Mutating a minibinder against a YopX domain protein

The target is a YopX protein domain-containing protein from Eubacteriales, possibly just one domain of it.

Target sequence: MIKNGKYAYYKGNEYKFSRDADGNYIIITSDLKKTDCTFKDKYNTGVYSKLVNISDVDEIYRIATYGKVNEERVSIIKEKNGEYLVSTNDCKIGEKLKLDRVDKYAYEGWLNSNIVKLDEEKQVIK

Starting minibinder, 76 residues: MIKIIGVQEIFRKGETQYVVVLSDGKRKYSKKISYGLYKLLEPVVESPDFNPDEVKVEDYFDKDDLDLDLEIKDVR

The site consists of strands and their connecting loops. One side includes target Lys16 to Gly23, with Ile26, Ile28, Tyr43 and Val47 nearby. The other includes target Arg62, Ser75, Ile77, Asn89 and Arg101 to Tyr105. All structures and changes in binding described here come from computation, not measurement. Each mutant is built on and compared with the best design so far, the incumbent, and mutations are always in the binder.

1. Phe11Asp, Lys13Asn, Lys28Pro and Leu40Met leave predicted affinity about unchanged. On the binder's first strand, Phe11 packs against target Ile26, Ile28, Tyr43 and Val47 and pairs with the Arg19 backbone. Aspartate exchanges this for a salt bridge to target Lys16, while Met40 in the binder's helix adds target Tyr105. Gains may offset losses, and the starting design stays.

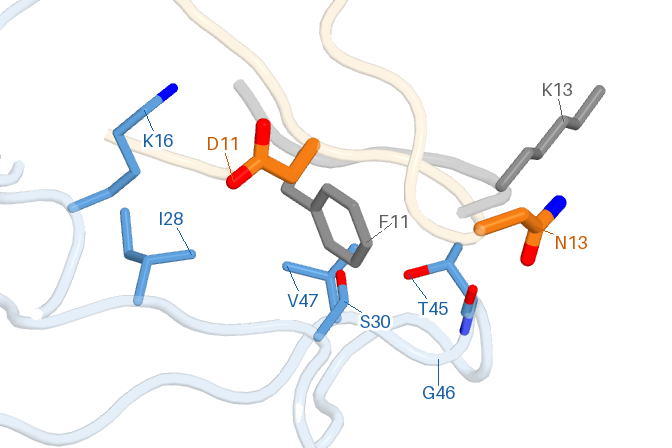
Phe11Asp and Lys13Asn near target Lys16, Ile28 and Val47, with old side chains gray, new ones orange and target residues blue. Only one of the repeated predictions is pictured each time, with dashes for its possible hydrogen bonds; some don't hold up in repeat predictions, and the text doesn't count them.

2. Phe11Asp, Tyr35Ala, Leu40Met and Asp59Asn are predicted to impair binding severely. No reliable pose emerges. In the incumbent's helix, Tyr35 hydrogen-bonds to target Asn4 and lies against Ile77. Since mutant 1 tolerates Phe11Asp and Leu40Met, losing this ring is the likely cause, although Asp59Asn cannot be excluded.

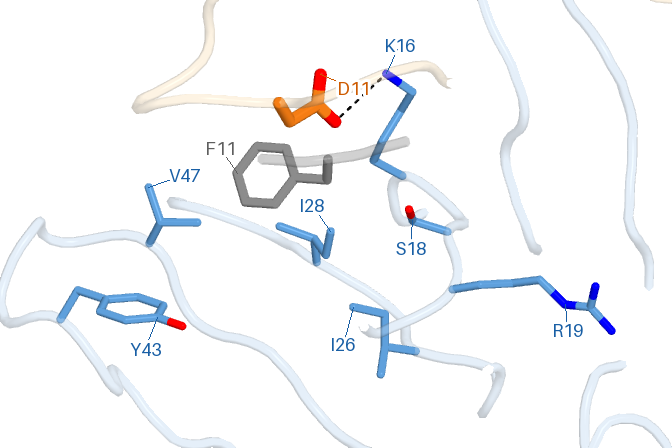
Phe11Asp with target Arg19, Ile26, Ile28 and Tyr43.

3. With Phe11Asp, Arg27Ser, Tyr35Ser and Arg76Glu, predicted affinity falls sharply. Again the binder cannot be placed with confidence. Its two loop arginines make little or no target contact in the incumbent, so suspicion returns to position 35, where serine offers a hydroxyl but none of the ring's reach or packing surface.

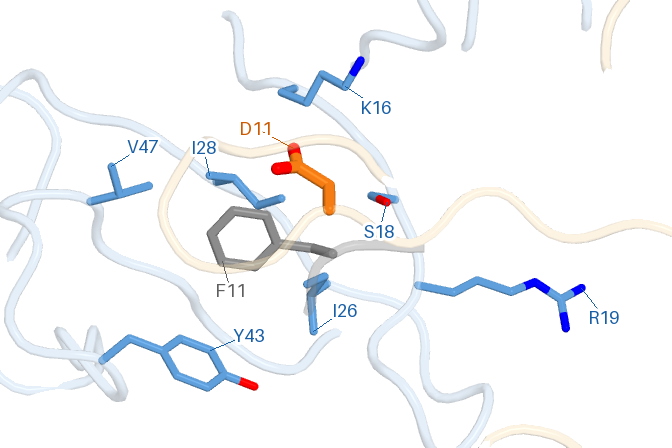
Phe11Asp with target Lys16, Ile26, Ile28 and Val47.

4. Arg12Pro and Lys13Asp make no appreciable difference to predicted binding and are not kept. The binder loses packing against target Ala21 and backbone hydrogen bonds to Tyr43 and Arg19, consistent with proline disturbing the strand. New links from binder Glu15 to target Lys78 and binder Lys39 to target Tyr66 may compensate.

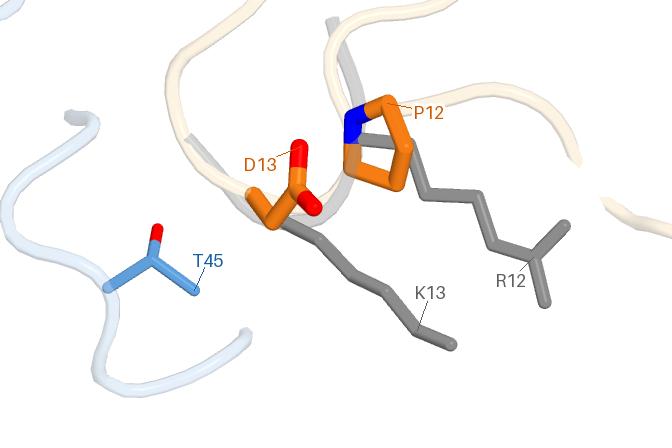
Arg12Pro and Lys13Asp beside target Thr45.

5. Phe11Asp, Arg12Pro, Leu40Ile and Val44Ile come out roughly neutral in the calculation, so the incumbent remains. The pose shifts, and binder positions 11 and 12 only graze the target. Meanwhile binder Leu37 and Ile40 settle against target Tyr105, suggesting that helix packing can make up for a looser strand.

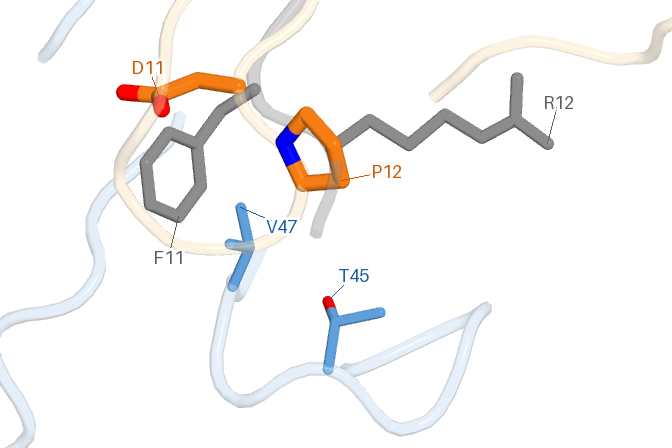
Phe11Asp and Arg12Pro near target Thr45 and Val47.

6. Ile10Tyr, Phe61Met, Asp62Ile and Arg76Leu are predicted to destabilize the complex. Binder Asp62, in a loop, forms a salt bridge with target Arg101, whereas isoleucine merely rests against Lys104. Binder Phe11 also loses its backbone bond to target Arg19 and some packing. Either loss could account for the result.

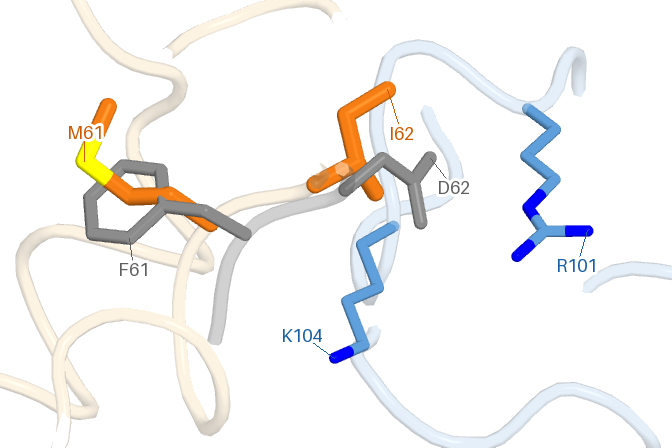
Asp62Ile and Phe61Met with target Arg101 and Lys104.

7. Phe11Leu and Asp62Glu are predicted to improve binding, and both are carried forward. Leucine gives up target Tyr43 but retains Ile26, Ile28, Val47 and the Arg19 backbone bond. Binder Glu9 now pairs with that backbone too, as though the smaller side chain lets the strand sit closer. The longer Glu62 keeps the bridge to target Arg101 and adds packing against Lys104. The two contributions cannot be separated.

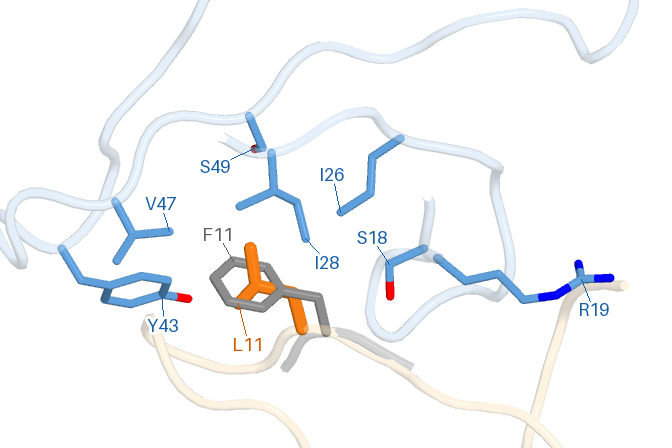
Phe11Leu among target Arg19, Ile26, Ile28, Tyr43 and Val47.

8. Tyr18His, Glu46His, Phe61Val and Glu62Ser are disfavored by the calculation. Glu46, on the binder's helix, bridges to target Lys6 and Arg62, and binder Glu62 bridges to target Arg101. None of the replacements holds a steady contact. Removing acidic partners from these basic residues is a plausible explanation.

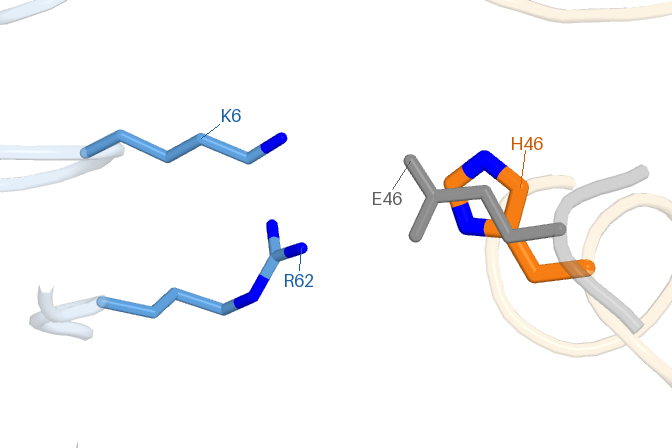
Glu46His with target Lys6 and Arg62.

9. Gln8Ile, Lys13Met, Tyr35Ser and Asp59Met are predicted to destabilize the complex greatly. There is no trustworthy pose to inspect. All four original residues touch the target, with binder Tyr35 covering target Asn4, Ser75 and Ile77. A small residue at 35 again accompanies a large loss, which implicates the ring without isolating it.

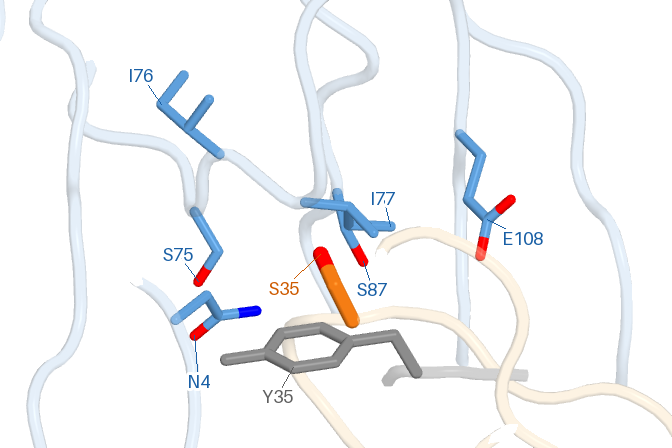
Tyr35Ser with target Asn4, Ser75 and Ile77.

10. For Glu9Arg, Ile10Val, Arg12Met and Glu46Lys, predicted affinity falls steeply. The pose is too uncertain to read, but the incumbent suggests a reason. Binder Glu9 pairs with target Lys16, and binder Glu46 with target Lys6 and Arg62, so both charge reversals would turn attraction into repulsion.

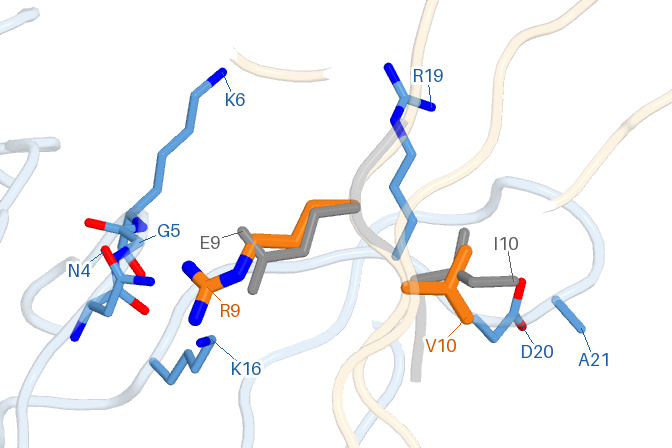
Glu9Arg and Ile10Val near target Lys16, Arg19 and Asp20.

11. The calculation strongly disfavors Arg12Lys, Ser34Lys, Tyr35Phe and Glu46Lys. Binder Lys46 loses both salt bridges and brings a positive charge close to target Arg62. Just before the helix, binder Lys34 trades a hydrogen bond to target Asp103 for packing against Val102, Asp103 and Glu108. Binder Phe35 keeps its ring on target Ser75 and Ile77 but has no hydroxyl for Asn4. The charge reversal shared with mutant 10 is the leading suspect, though the lost hydrogen bonds may add to the damage.

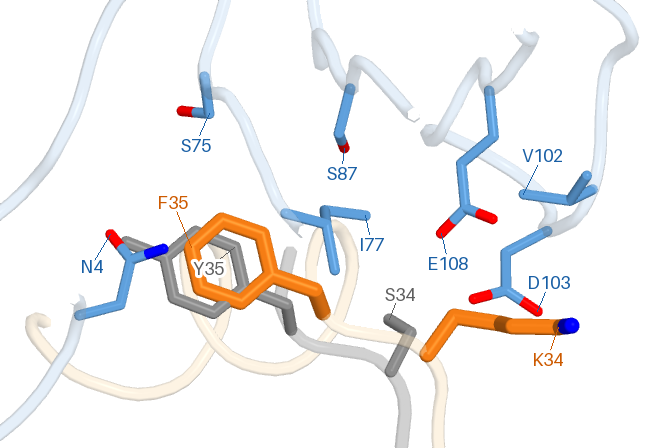
Tyr35Phe and Ser34Lys with target Asn4, Ser75, Ile77 and Asp103.

12. Ile10Met and Lys73Arg are predicted to impair binding. Binder Ile10 lies across target Arg19, Asp20 and Ala21, whereas methionine retains only Ala21. A beta-branched side chain generally suits a strand and may fit this surface more closely. On the binder's fourth strand, Lys73 hydrogen-bonds to the target Ala21 backbone, while arginine only brushes Gly23, so either mutation could be responsible.

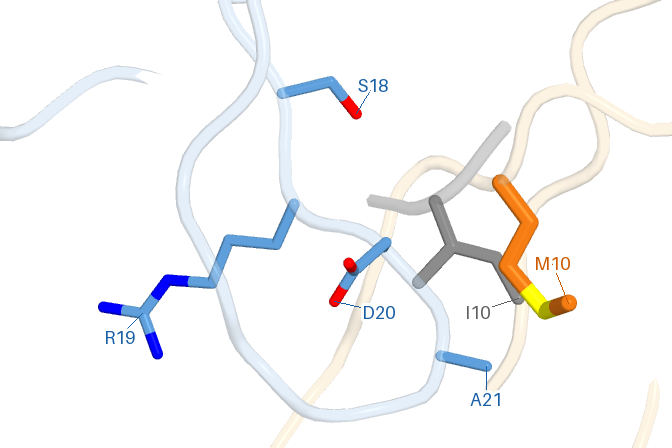
Ile10Met against target Arg19, Asp20 and Ala21.

13. Predicted affinity falls with Glu9Asp, Glu46Pro, Phe61Tyr and Lys73Ala. The pose shifts, and binder Asp9 keeps its links to target Lys16 and Ser18 but loses backbone pairing with Arg19. Proline removes the salt bridges from binder position 46 and may distort the helix, while alanine at 73 cannot reach target Ala21. Several losses probably add up here.

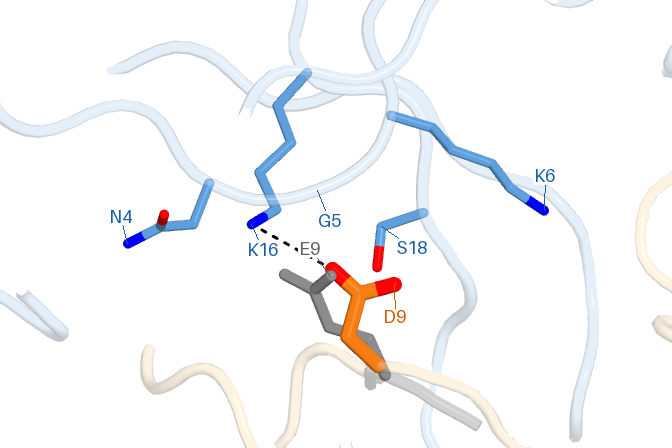
Glu9Asp near target Lys6, Lys16 and Ser18.

14. Gln8Trp, Tyr35Phe, Leu40Ile and Arg76Lys are predicted to stabilize the complex, and all four enter the incumbent. Where binder Gln8 touches only target Arg19, the broad indole also covers Asp22 and Gly23. Binder Ile40 adds target Asn89 to the existing Tyr105 contact, and binder Lys76 finds no steady partner. Binder Phe35 loses the hydrogen bond but still rests on target Asn4, Ser75 and Ile77, suggesting that the ring matters more than the hydroxyl. Wider packing is a reasonable explanation for the gain, though no single mutation can claim it.

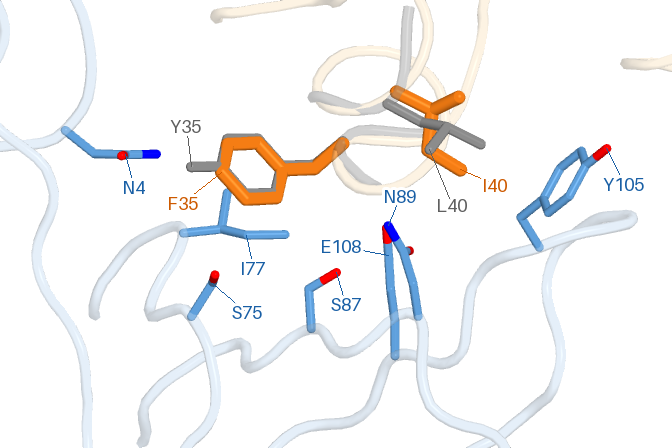
Tyr35Phe and Leu40Ile with target Asn4, Ser75, Ile77, Asn89 and Tyr105.

15. With Arg12Tyr, Leu70His, Lys73Arg and Val75Ile, predicted affinity rises, and the set is carried forward. Binder Tyr12 packs against target Ala21, which the arginine only skims. Binder Ile75 lies on target Asp22 just as valine does, and binder His70 and Arg73 make little or no contact. The tyrosine is the clearest change at the interface, but these modest differences do not fully explain the result.

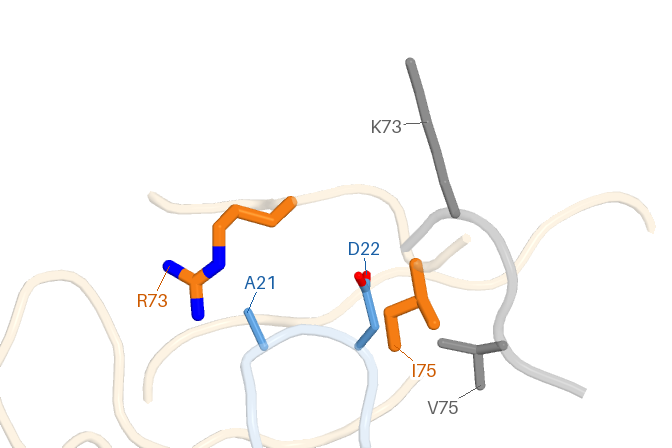
Val75Ile and Lys73Arg beside target Ala21 and Asp22.

16. Trp8Met, Leu11Asp, Phe61Gln and Ile75Trp are disfavored by the calculation. Binder Asp11 keeps the backbone pairing with target Arg19 and gains a bond to Ser18, but of its three nonpolar partners only Ile28 remains. Binder Met8 loses target Asp22, and binder Trp75 hardly reaches it. Aspartate at 11 is tolerated in mutants 1 and 5, so the cost may depend on the present strand arrangement or come from the other mutations.

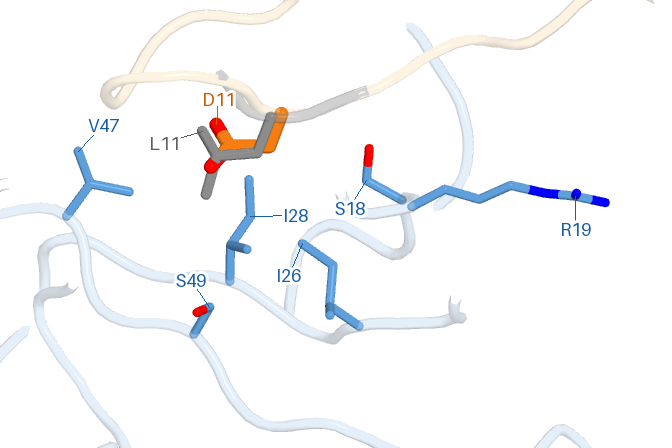
Leu11Asp among target Ser18, Arg19, Ile26, Ile28 and Val47.

17. Glu9Leu, Ile10Val, Lys39His and Tyr60Met lower the predicted affinity. Binder Leu9 preserves backbone pairing and touches target Gly5, Lys6 and Ser18, but cannot form the Lys16 salt bridge. The shorter valine at binder position 10 withdraws from target Arg19 to Ala21, and position 39 switches its hydrogen bond from target Ser75 to Tyr66. The new contacts apparently do not repay what the strand gives up.

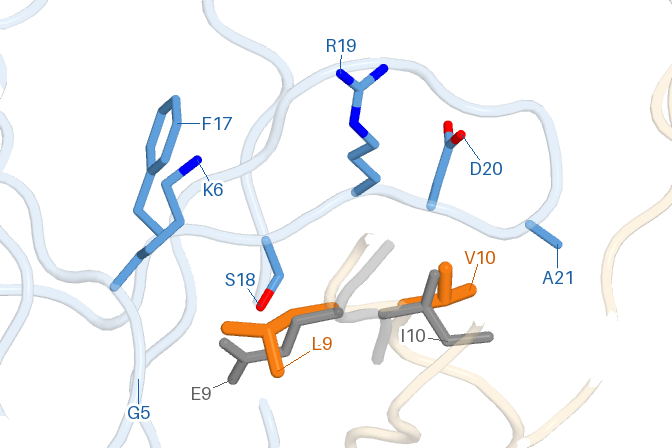
Glu9Leu and Ile10Val with target Gly5, Lys6 and Ser18 to Ala21.

18. Lys13Ser, Phe61Asp, Glu62Gln and Ile75Asn are predicted to impair binding. Binder Gln62 has nearly the shape of glutamate without the charge, and it leaves target Arg101 and Lys104 to rest on Asp103. Two other binder loop positions also lose packing, 13 against target Tyr43 and 75 against target Asp22. As in mutants 6 and 8, removing the acid at 62 accompanies a decline, which points to the salt bridge without proving its role.

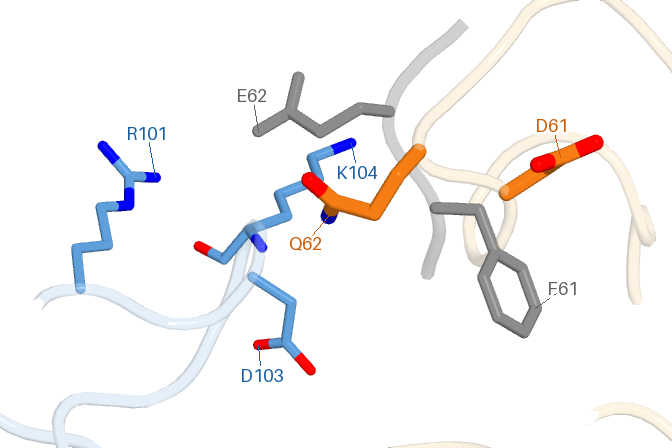
Glu62Gln and Phe61Asp with target Arg101, Asp103 and Lys104.

The best design overall is mutant 15, which also carries the mutations of mutants 7 and 14. It is predicted to bind far better than the starting design, and its interface is modelled with confidence.

Final sequence: MIKIIGVWEILYKGETQYVVVLSDGKRKYSKKISFGLYKILEPVVESPDFNPDEVKVEDYFEKDDLDLDHEIRDIK

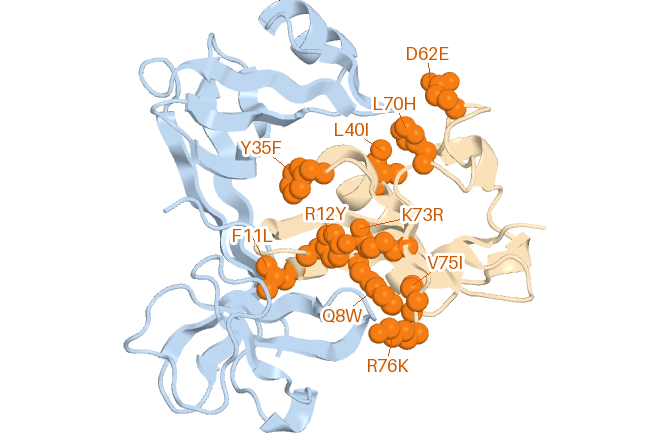
The whole final complex, with the target pale blue, the binder pale orange and side chains that differ from the start as orange spheres.

The predictions favor a binder that engages this target with a strand, a helix and an acidic loop. On the strand, binder positions 9 and 11 pair with the backbone of target Arg19. The preferred combination has a broad aromatic at 8, a glutamate at 9 facing target Lys16, isoleucine at 10, leucine at 11 against target Ile26, Ile28 and Val47, and tyrosine at 12 over target Ala21. On the helix, the calculation favors an aromatic ring at 35 against target Ser75 and Ile77, with aliphatic side chains at 37 and 40 against target Tyr105. In the loop, it favors glutamate at binder position 62, reaching target Arg101 and Lys104.

The clearest things to avoid are a small residue at binder position 35 and a positive charge at 46, near target Lys6 and Arg62, since every large predicted loss includes one or the other. Removing the acid at binder position 9, 46 or 62 also consistently accompanies weaker predicted binding, even though Glu46 is not among the final model's steady contacts. Because the mutations always come in groups, these preferences are inferences, firmest where the same pattern recurs.